# Tuning a minibinder against UPF0225 protein Deima_1782

The surface this binder covers on the bacterial UPF0225 protein Deima_1782 consists mostly of strands and loops, with aromatic and aliphatic side chains lying among charged ones. The binder has 72 residues and meets this surface mainly through its second helix.

Target sequence: MSTFSASTYPPFKPCPCGSGRSYSACCAPRHDGSRPAETAEALMRSRYSAYVLNIEPYIRASWHPDTCPEDLLLNDGTKWLSLKITGTEAGGPDDERGTVSFDAMYHLHGRKRRLRERSEFTRLNGAWVYVDGVIS

Starting binder: QKKKKNEMSEEELDKIFSKAAKGDEDAMDLLYMMYKFTFAGSPKKRKKFFKRLRKKGIKKKFLKILKKAKKQ

The predicted pose of the binder on its target:
């Protein structure tokens, strides 16, 4: 469905992904399907925002079907606080594969923590999807 | 092209499991995140992950965490 929408999140508010752009100018078009992510980084940012906004259909649709878990463990008490992209390898508009490395701060079980991940992305029928990642 | 690198060695992974087995809550939460994003979607990876939990004696504790997370 091309109309995945977090209708309660104000379009002029800063995008949860931390890009510095408004939600409507950043991740909202990925979520509603009007402008799919053009790069692996854009997909990564849109997935992070979807976790912040709890948009389960988008998270599942943007996950490679061979690696997508049956149970997406959402609403598990995790509060995502910030995202910082620390590097990319390939993943540009003309690439078929790419990786994005990031640090995300989150709160869980009364404590702030840092998640570091190198995420792998590929095109599936022309669209970027998440494959899996290595967490440290 | 040859795969260049593996981000986490078996030694580094075992260290995290061992810390969790000693009651380290930060290590347990890290294992949960690793399961959620890396291990849960692949039957082979999932089986290996639970084998390590059992070997370290923390499988039951981890399953309680998973059940609680799924009920929300």
């Amino acid at each position: 469905m091309s109309t995945f929408s977090a209708s309660t999140y104000p379009p002029f508010k800063p995008c949860p992904c931390g890009s510095g752009r408004s939600y409507s100018a950043c991740c909202a078009p990925r979520h509603d399907g009007s402008r799919p992510a053009e790069t692996a980084e854009a997909l990564m940012r849109s997935r992070y925002s979807a976790y912040v906004l709890n948009i389960e259909p988008y998270i599942r649709a943007s996950w490679h079907p061979d690696t997508c878990p049956e149970d997406l463990l959402l609403n598990d008490g995790t509060k995502w606080l910030s995202l910082k992209i620390t590097g990319t390898e390939a993943g540009g508009p003309d690439d078929e594969r790419g990786t994005v490395s990031f640090d995300a701060m989150y709160h869980l079980h009364g404590r702030k923590r840092r998640l570091r991940e190198r995420s792998e992305f590929t095109r599936l029928n022309g669209a970027w999807v998440y494959v899996d990642g290595v967490i440290s | 092209q040859k795969k260049k690198k593996n981000e986490m060695s078996e030694e580094e992974l075992d260290k995290i499991f061992s810390k969790a087995a000693k009651g380290d809550e930060d290590a347990m939460d890290l294992l949960y995140m690793m399961y959620k994003f890396t291990f849960a979607g692949s039957p082979k990876k999932r089986k290996k992950f639970f084998k390590r939990l059992r070997k370290k004696g923390i499988k039951k504790k981890f399953l309680k965490i998973l059940k609680k997370a799924k009920k929300q």

Every structure and binding effect described here is computed rather than measured. Each design edits the current lead, which is initially the starting binder.

## K3F and K70E

Is the K3F and K70E design a downgrade from the starting binder?

Prediction: No, essentially a lateral move, so neither edit is kept. In binder helix 4, E70 replaces a salt bridge to target D71 with a like charge, suggesting that the bridge is dispensable. Binder position 3 makes no steady contact either way.

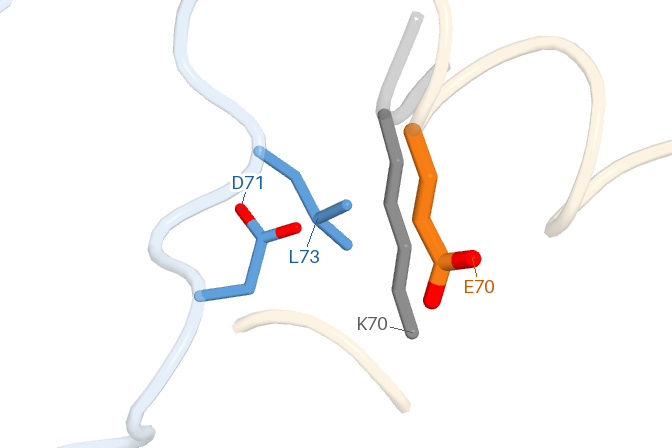
K70E beside target D71 and L73, with the old side chain gray, the new one orange and target residues blue. These views use one predicted model apiece and draw its polar contacts as dashes; the text follows the consensus of the predictions, so the two can differ.

## R52F and K70R

Would adopting R52F and K70R improve the design?

Prediction: Yes, and this becomes the current lead. Like the lysine, binder R70 pairs with target D71 and rests against L73, while F52 in binder helix 3 has no steady target contact. Binder N6 gains a hydrogen bond to target R118. Neither edit can take the credit alone.

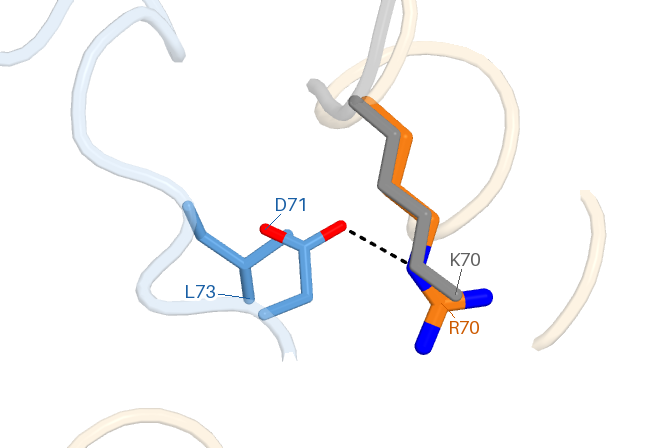
K70R beside target D71 and L73.

## R70F

Should we expect R70F to leave binding intact?

Prediction: No, it changes greatly for the worse. Phenylalanine cannot form arginine's salt bridge to target D71, but the binder cannot be placed reliably, so the cause remains uncertain.

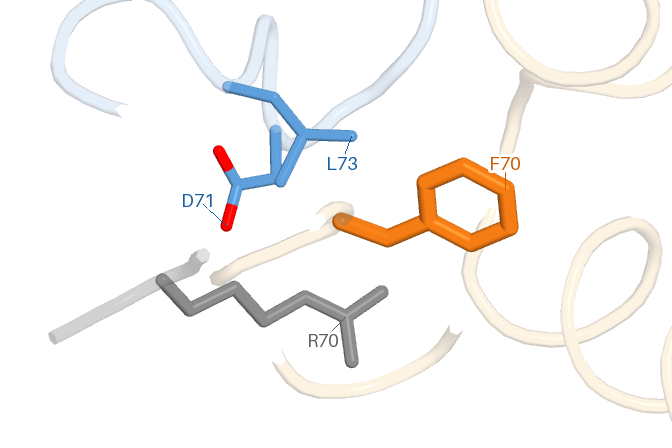
R70F laid onto the earlier pose, with target D71 and L73.

## M8S and A40P

Should M8S with A40P count as a downgrade?

Prediction: Yes, a large one. Both edits lie in binder loops. Serine loses methionine's contact with target V134, and proline meets target D132 instead of P69. The binder shifts, and its F37 loses a backbone hydrogen bond to target Y130. Proline's rigidity may contribute, though its effect is not isolated.

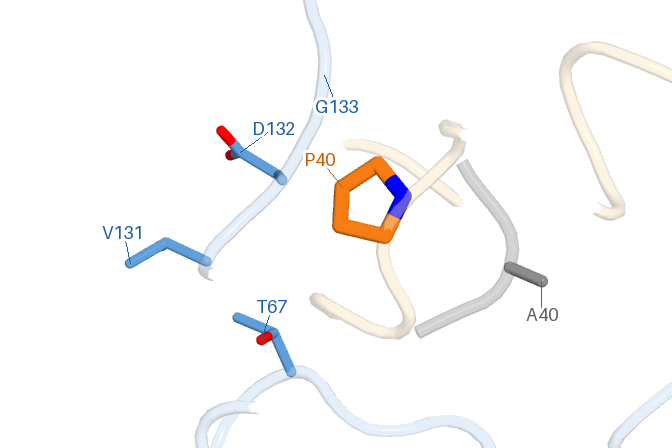
A40P with target T67 and V131 to G133, the old binder laid onto the new pose.

## M8L

Would swapping in M8L improve on the current lead?

Prediction: No, it is a lateral change, and methionine stays. Both hydrophobic side chains lie against target V134, apparently doing the same job.

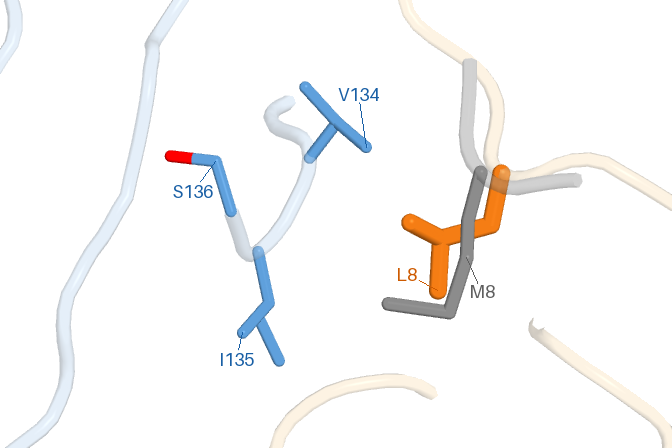
M8L beside target V134, I135 and S136.

## G41A

Does G41A preserve binding or change it?

Prediction: It changes it for the worse. In the binder loop after helix 2, G41 only grazes target D66 to P69, whereas alanine presses on target T67. The loop may need glycine's small size or backbone freedom.

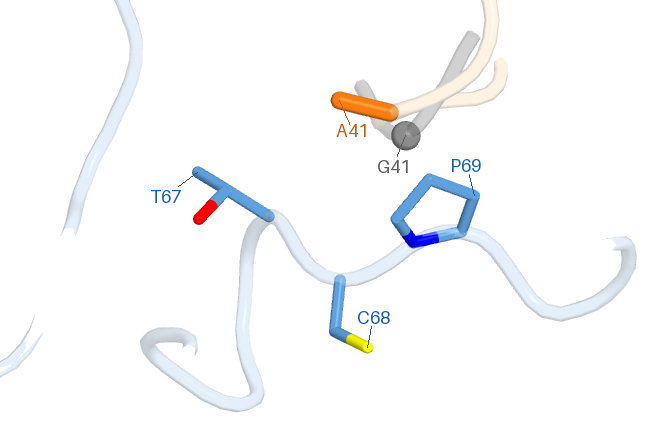
G41A beside target T67, C68 and P69.

## K5Q and A40V

Is K5Q with A40V a step down?

Prediction: Yes, a steep one. Binder position 5 still brushes target R118, but neighboring binder N6 loses its hydrogen bond and packing there. Valine keeps alanine's contact with target P69. Its branched bulk may fit poorly, although either edit could be responsible.

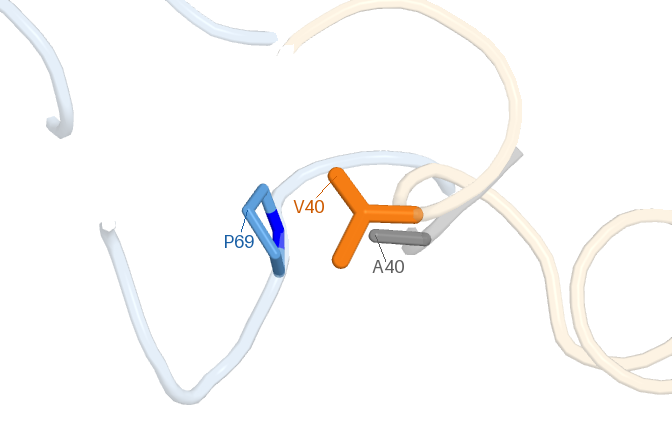
A40V beside target P69.

## D26E and L30K

Would D26E with L30K give us a better design?

Prediction: Yes, and both helix 2 edits carry forward. Binder E26 lies against target R113, giving up aspartate's salt bridges to R111 and R113. Where leucine hardly reaches the target's C-terminus, binder K30 packs against I135 and hydrogen-bonds to the S136 backbone. Lysine's long carbon chain and polar tip plausibly suit that pair, but the gain belongs to the edits jointly.

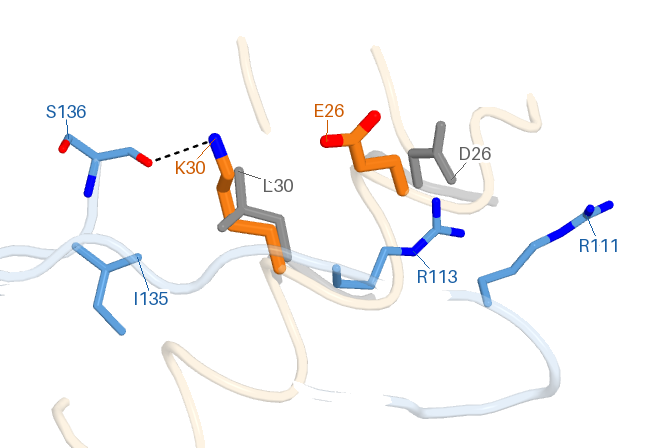
L30K and D26E with target R111, R113, I135 and S136.

## K4R and K30R

Should K4R with K30R alter binding?

Prediction: No, it stays about the same, and the current lead stands. Binder R30 rests on target S136, without lysine's hydrogen bond or I135 contact, so those appear nonessential. Binder loop position 4 has no steady contact before or after.

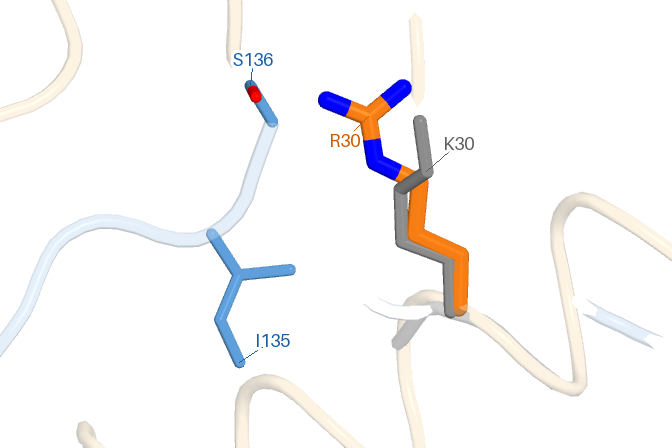
K30R beside target I135 and S136.

## M8L alongside E26 and K30

Is M8L a downgrade in this newer background?

Prediction: No, essentially a lateral move, and it is not kept. Binder M8 now only skims target V134 and I135. Leucine sits more closely against V134, without evident benefit.

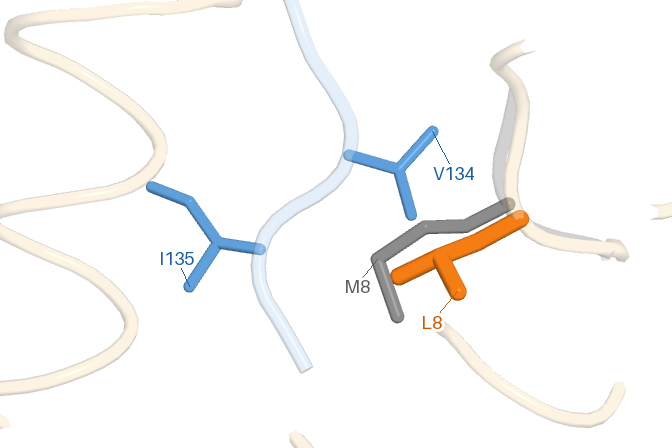
M8L beside target V134 and I135.

## E26D and L66F

Would switching to E26D and L66F help?

Prediction: No, it is a major setback. Binder D26 regains salt bridges to target R111 and R113. In helix 4, binder F66 packs against target L73, which leucine only grazes, while binder Y35 loses its L73 contact. Since earlier leads carry D26, crowding by phenylalanine is a plausible but unproven cause.

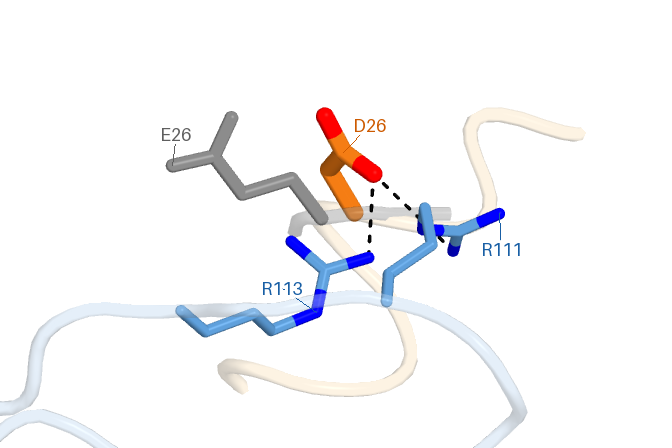
E26D beside target R111 and R113.

## K30A and F37L

Do K30A and F37L leave binding intact?

Prediction: Yes, roughly, and the current lead is unchanged. Alanine gives up lysine's contacts with target I135 and S136. In helix 2, binder L37 trades target W80 for I135 but retains Y51, L115 and the backbone hydrogen bond to Y130. This hydrophobic patch apparently does not demand an aromatic ring.

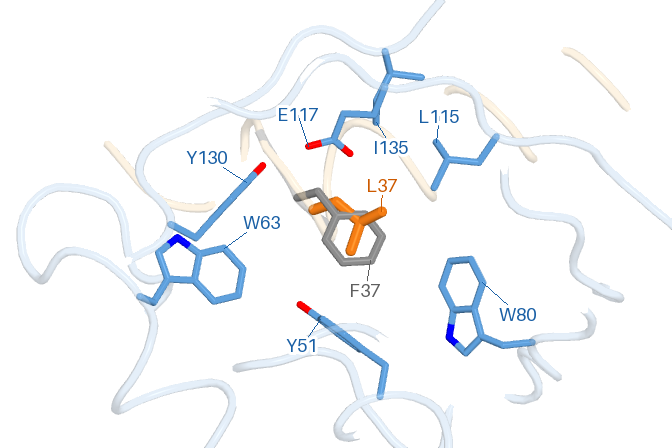
F37L among target Y51, W80, L115, Y130 and I135.

## K30S and G41R

Should K30S with G41R be considered a downgrade?

Prediction: Yes, a severe one. Binder S30 loses hold of the target's C-terminus. Unlike glycine, binder R41 forms salt bridges to target E117 and D132 and a hydrogen bond to Y130, but the binder shifts and its N6 leaves target E120. Given G41A, losing glycine is the likelier problem, despite the new bonds.

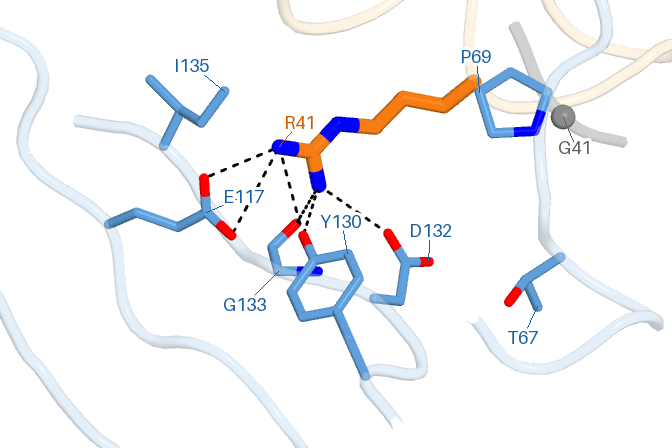
G41R with target T67, P69, E117, Y130 and D132.

## M34Y and F37I

Would M34Y with F37I improve on the current lead?

Prediction: No, it is a setback. In helix 2, binder Y34 adds target L115 to methionine's I135 contact. Binder I37 keeps phenylalanine's packing partners but loses the backbone hydrogen bond to target Y130. Leucine preserves that bond, so isoleucine's branching near the backbone may matter, though tyrosine could also contribute.

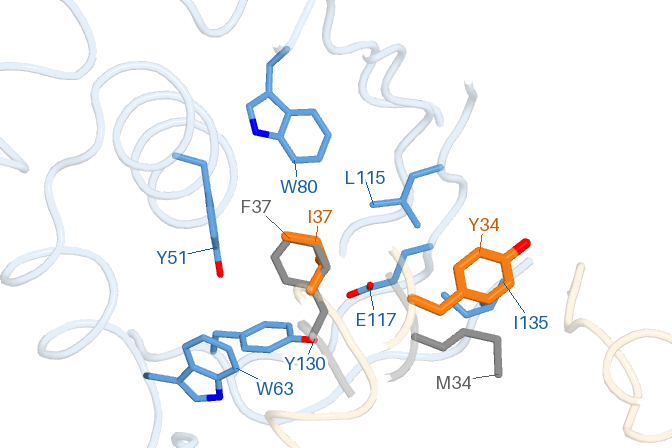
F37I and M34Y among target Y51, W80, L115, Y130 and I135.

## S42I

Should we expect S42I to change binding?

Prediction: Yes, for the better, making this the current lead. Serine in this binder loop has no steady contact, whereas isoleucine reaches target T67 and D132. Binder T38 also gains contact with target I135. The larger nonpolar side chain probably fills unused space between a target loop and strand.

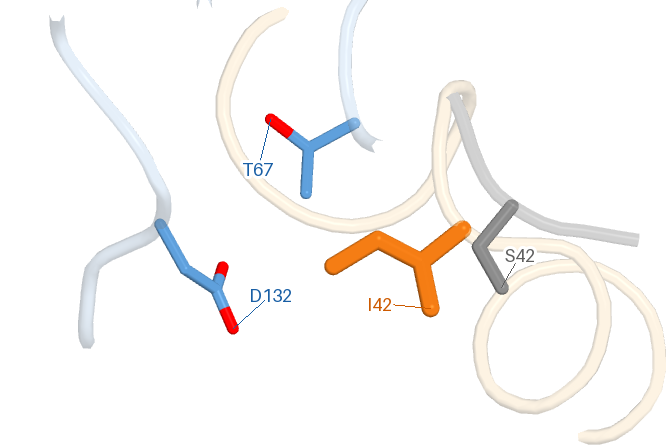
S42I beside target T67 and D132.

## F50Y and R70K

Is F50Y with R70K a step backward?

Prediction: No, a sideways step that is not kept. Lysine preserves arginine's contacts with target D71 and L73, and position 50 in binder helix 3 still has no steady contact. This casts doubt on arginine as the source of the earlier gain.

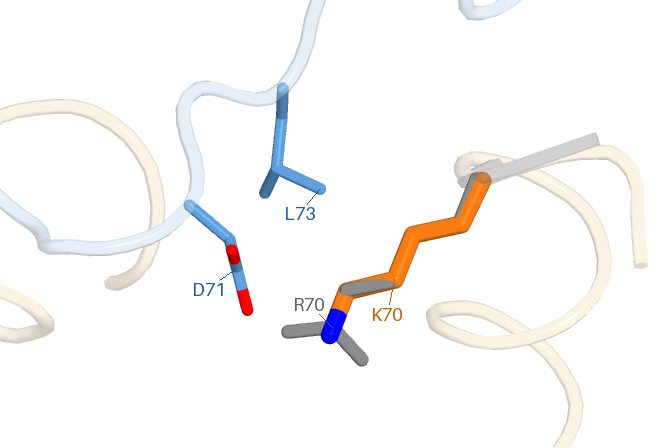
R70K beside target D71 and L73.

## D29N and I42M

Would trading the current lead for D29N and I42M pay off?

Prediction: No, it is an even trade, so the current lead stays. In helix 2, neutral binder N29 loses the salt bridge to target R113, still touches that residue, and hydrogen-bonds to Y106 instead of H109. Binder M42 keeps target T67 but not D132. A new salt bridge from binder E25 to target R113 may compensate.

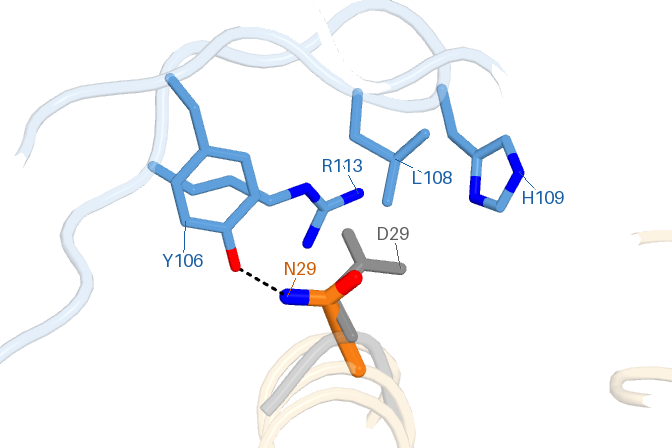
D29N with target Y106, L108, H109 and R113.

## K5R and R70N

Do K5R and R70N change binding?

Prediction: No, they leave it about intact, and neither is adopted. Binder R5 brings a like charge near target R118, while binder N70 keeps target L73 but loses the D71 salt bridge. Positive charge at position 70 again seems optional.

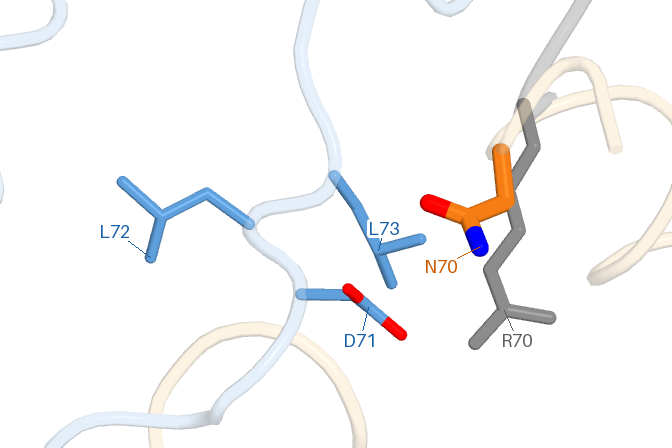
R70N beside target D71, L72 and L73.

## T38R

Is T38R a downgrade from the current lead?

Prediction: Yes. At the end of binder helix 2, threonine lies against target G133 and I135. Arginine gives up I135 while adding V134, a salt bridge to D132 and a hydrogen bond to the G133 backbone. Binder I42 loses target D132, suggesting that the two side chains compete for space.

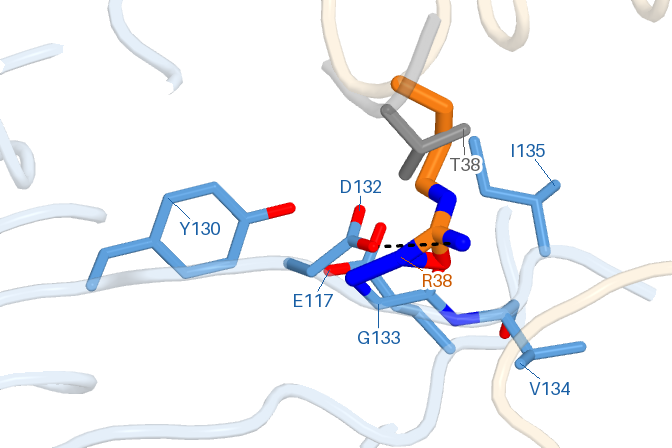
T38R with target Y130 and D132 to I135.

## What the predictions favor

The best design carries D26E, L30K, S42I, R52F and K70R. It is predicted to be far better than the start, and its interface is modelled with confidence.

Final binder: QKKKKNEMSEEELDKIFSKAAKGDEEAMDKLYMMYKFTFAGIPKKRKKFFKFLRKKGIKKKFLKILKKARKQ

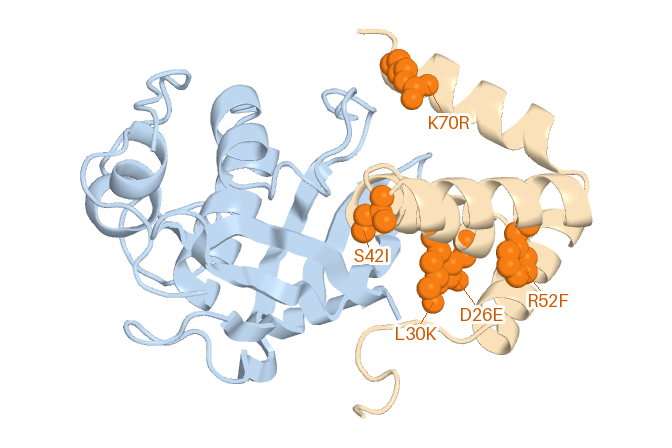
The final complex, with the target pale blue, the binder pale orange and side chains that differ from the start as orange spheres.

Binder helix 2 carries the modelled interface. Its Y32, Y35 and K36 cover target L73, with K36 also pairing with D76, while binder M33 and M34 meet target W80 and I135 respectively. None of these is tested alone. At binder position 37, the predictions favor phenylalanine or leucine against target Y51 and L115, with the backbone bond to Y130 preserved.

Just beyond, they favor threonine over arginine at binder position 38, glycine at 41, probably alanine at 40, and a nonpolar side chain at 42, where isoleucine gives the only gain traced to a single edit. Binder positions 29 and 30 appear more permissive. Position 8 accepts methionine or leucine, and 70 accepts several polar or charged residues.

The predictions argue against phenylalanine at binder position 70 and, less certainly, at 66, and against combining M34Y with F37I. They also discourage added bulk at 38, 40 and 41, even where it brings new salt bridges.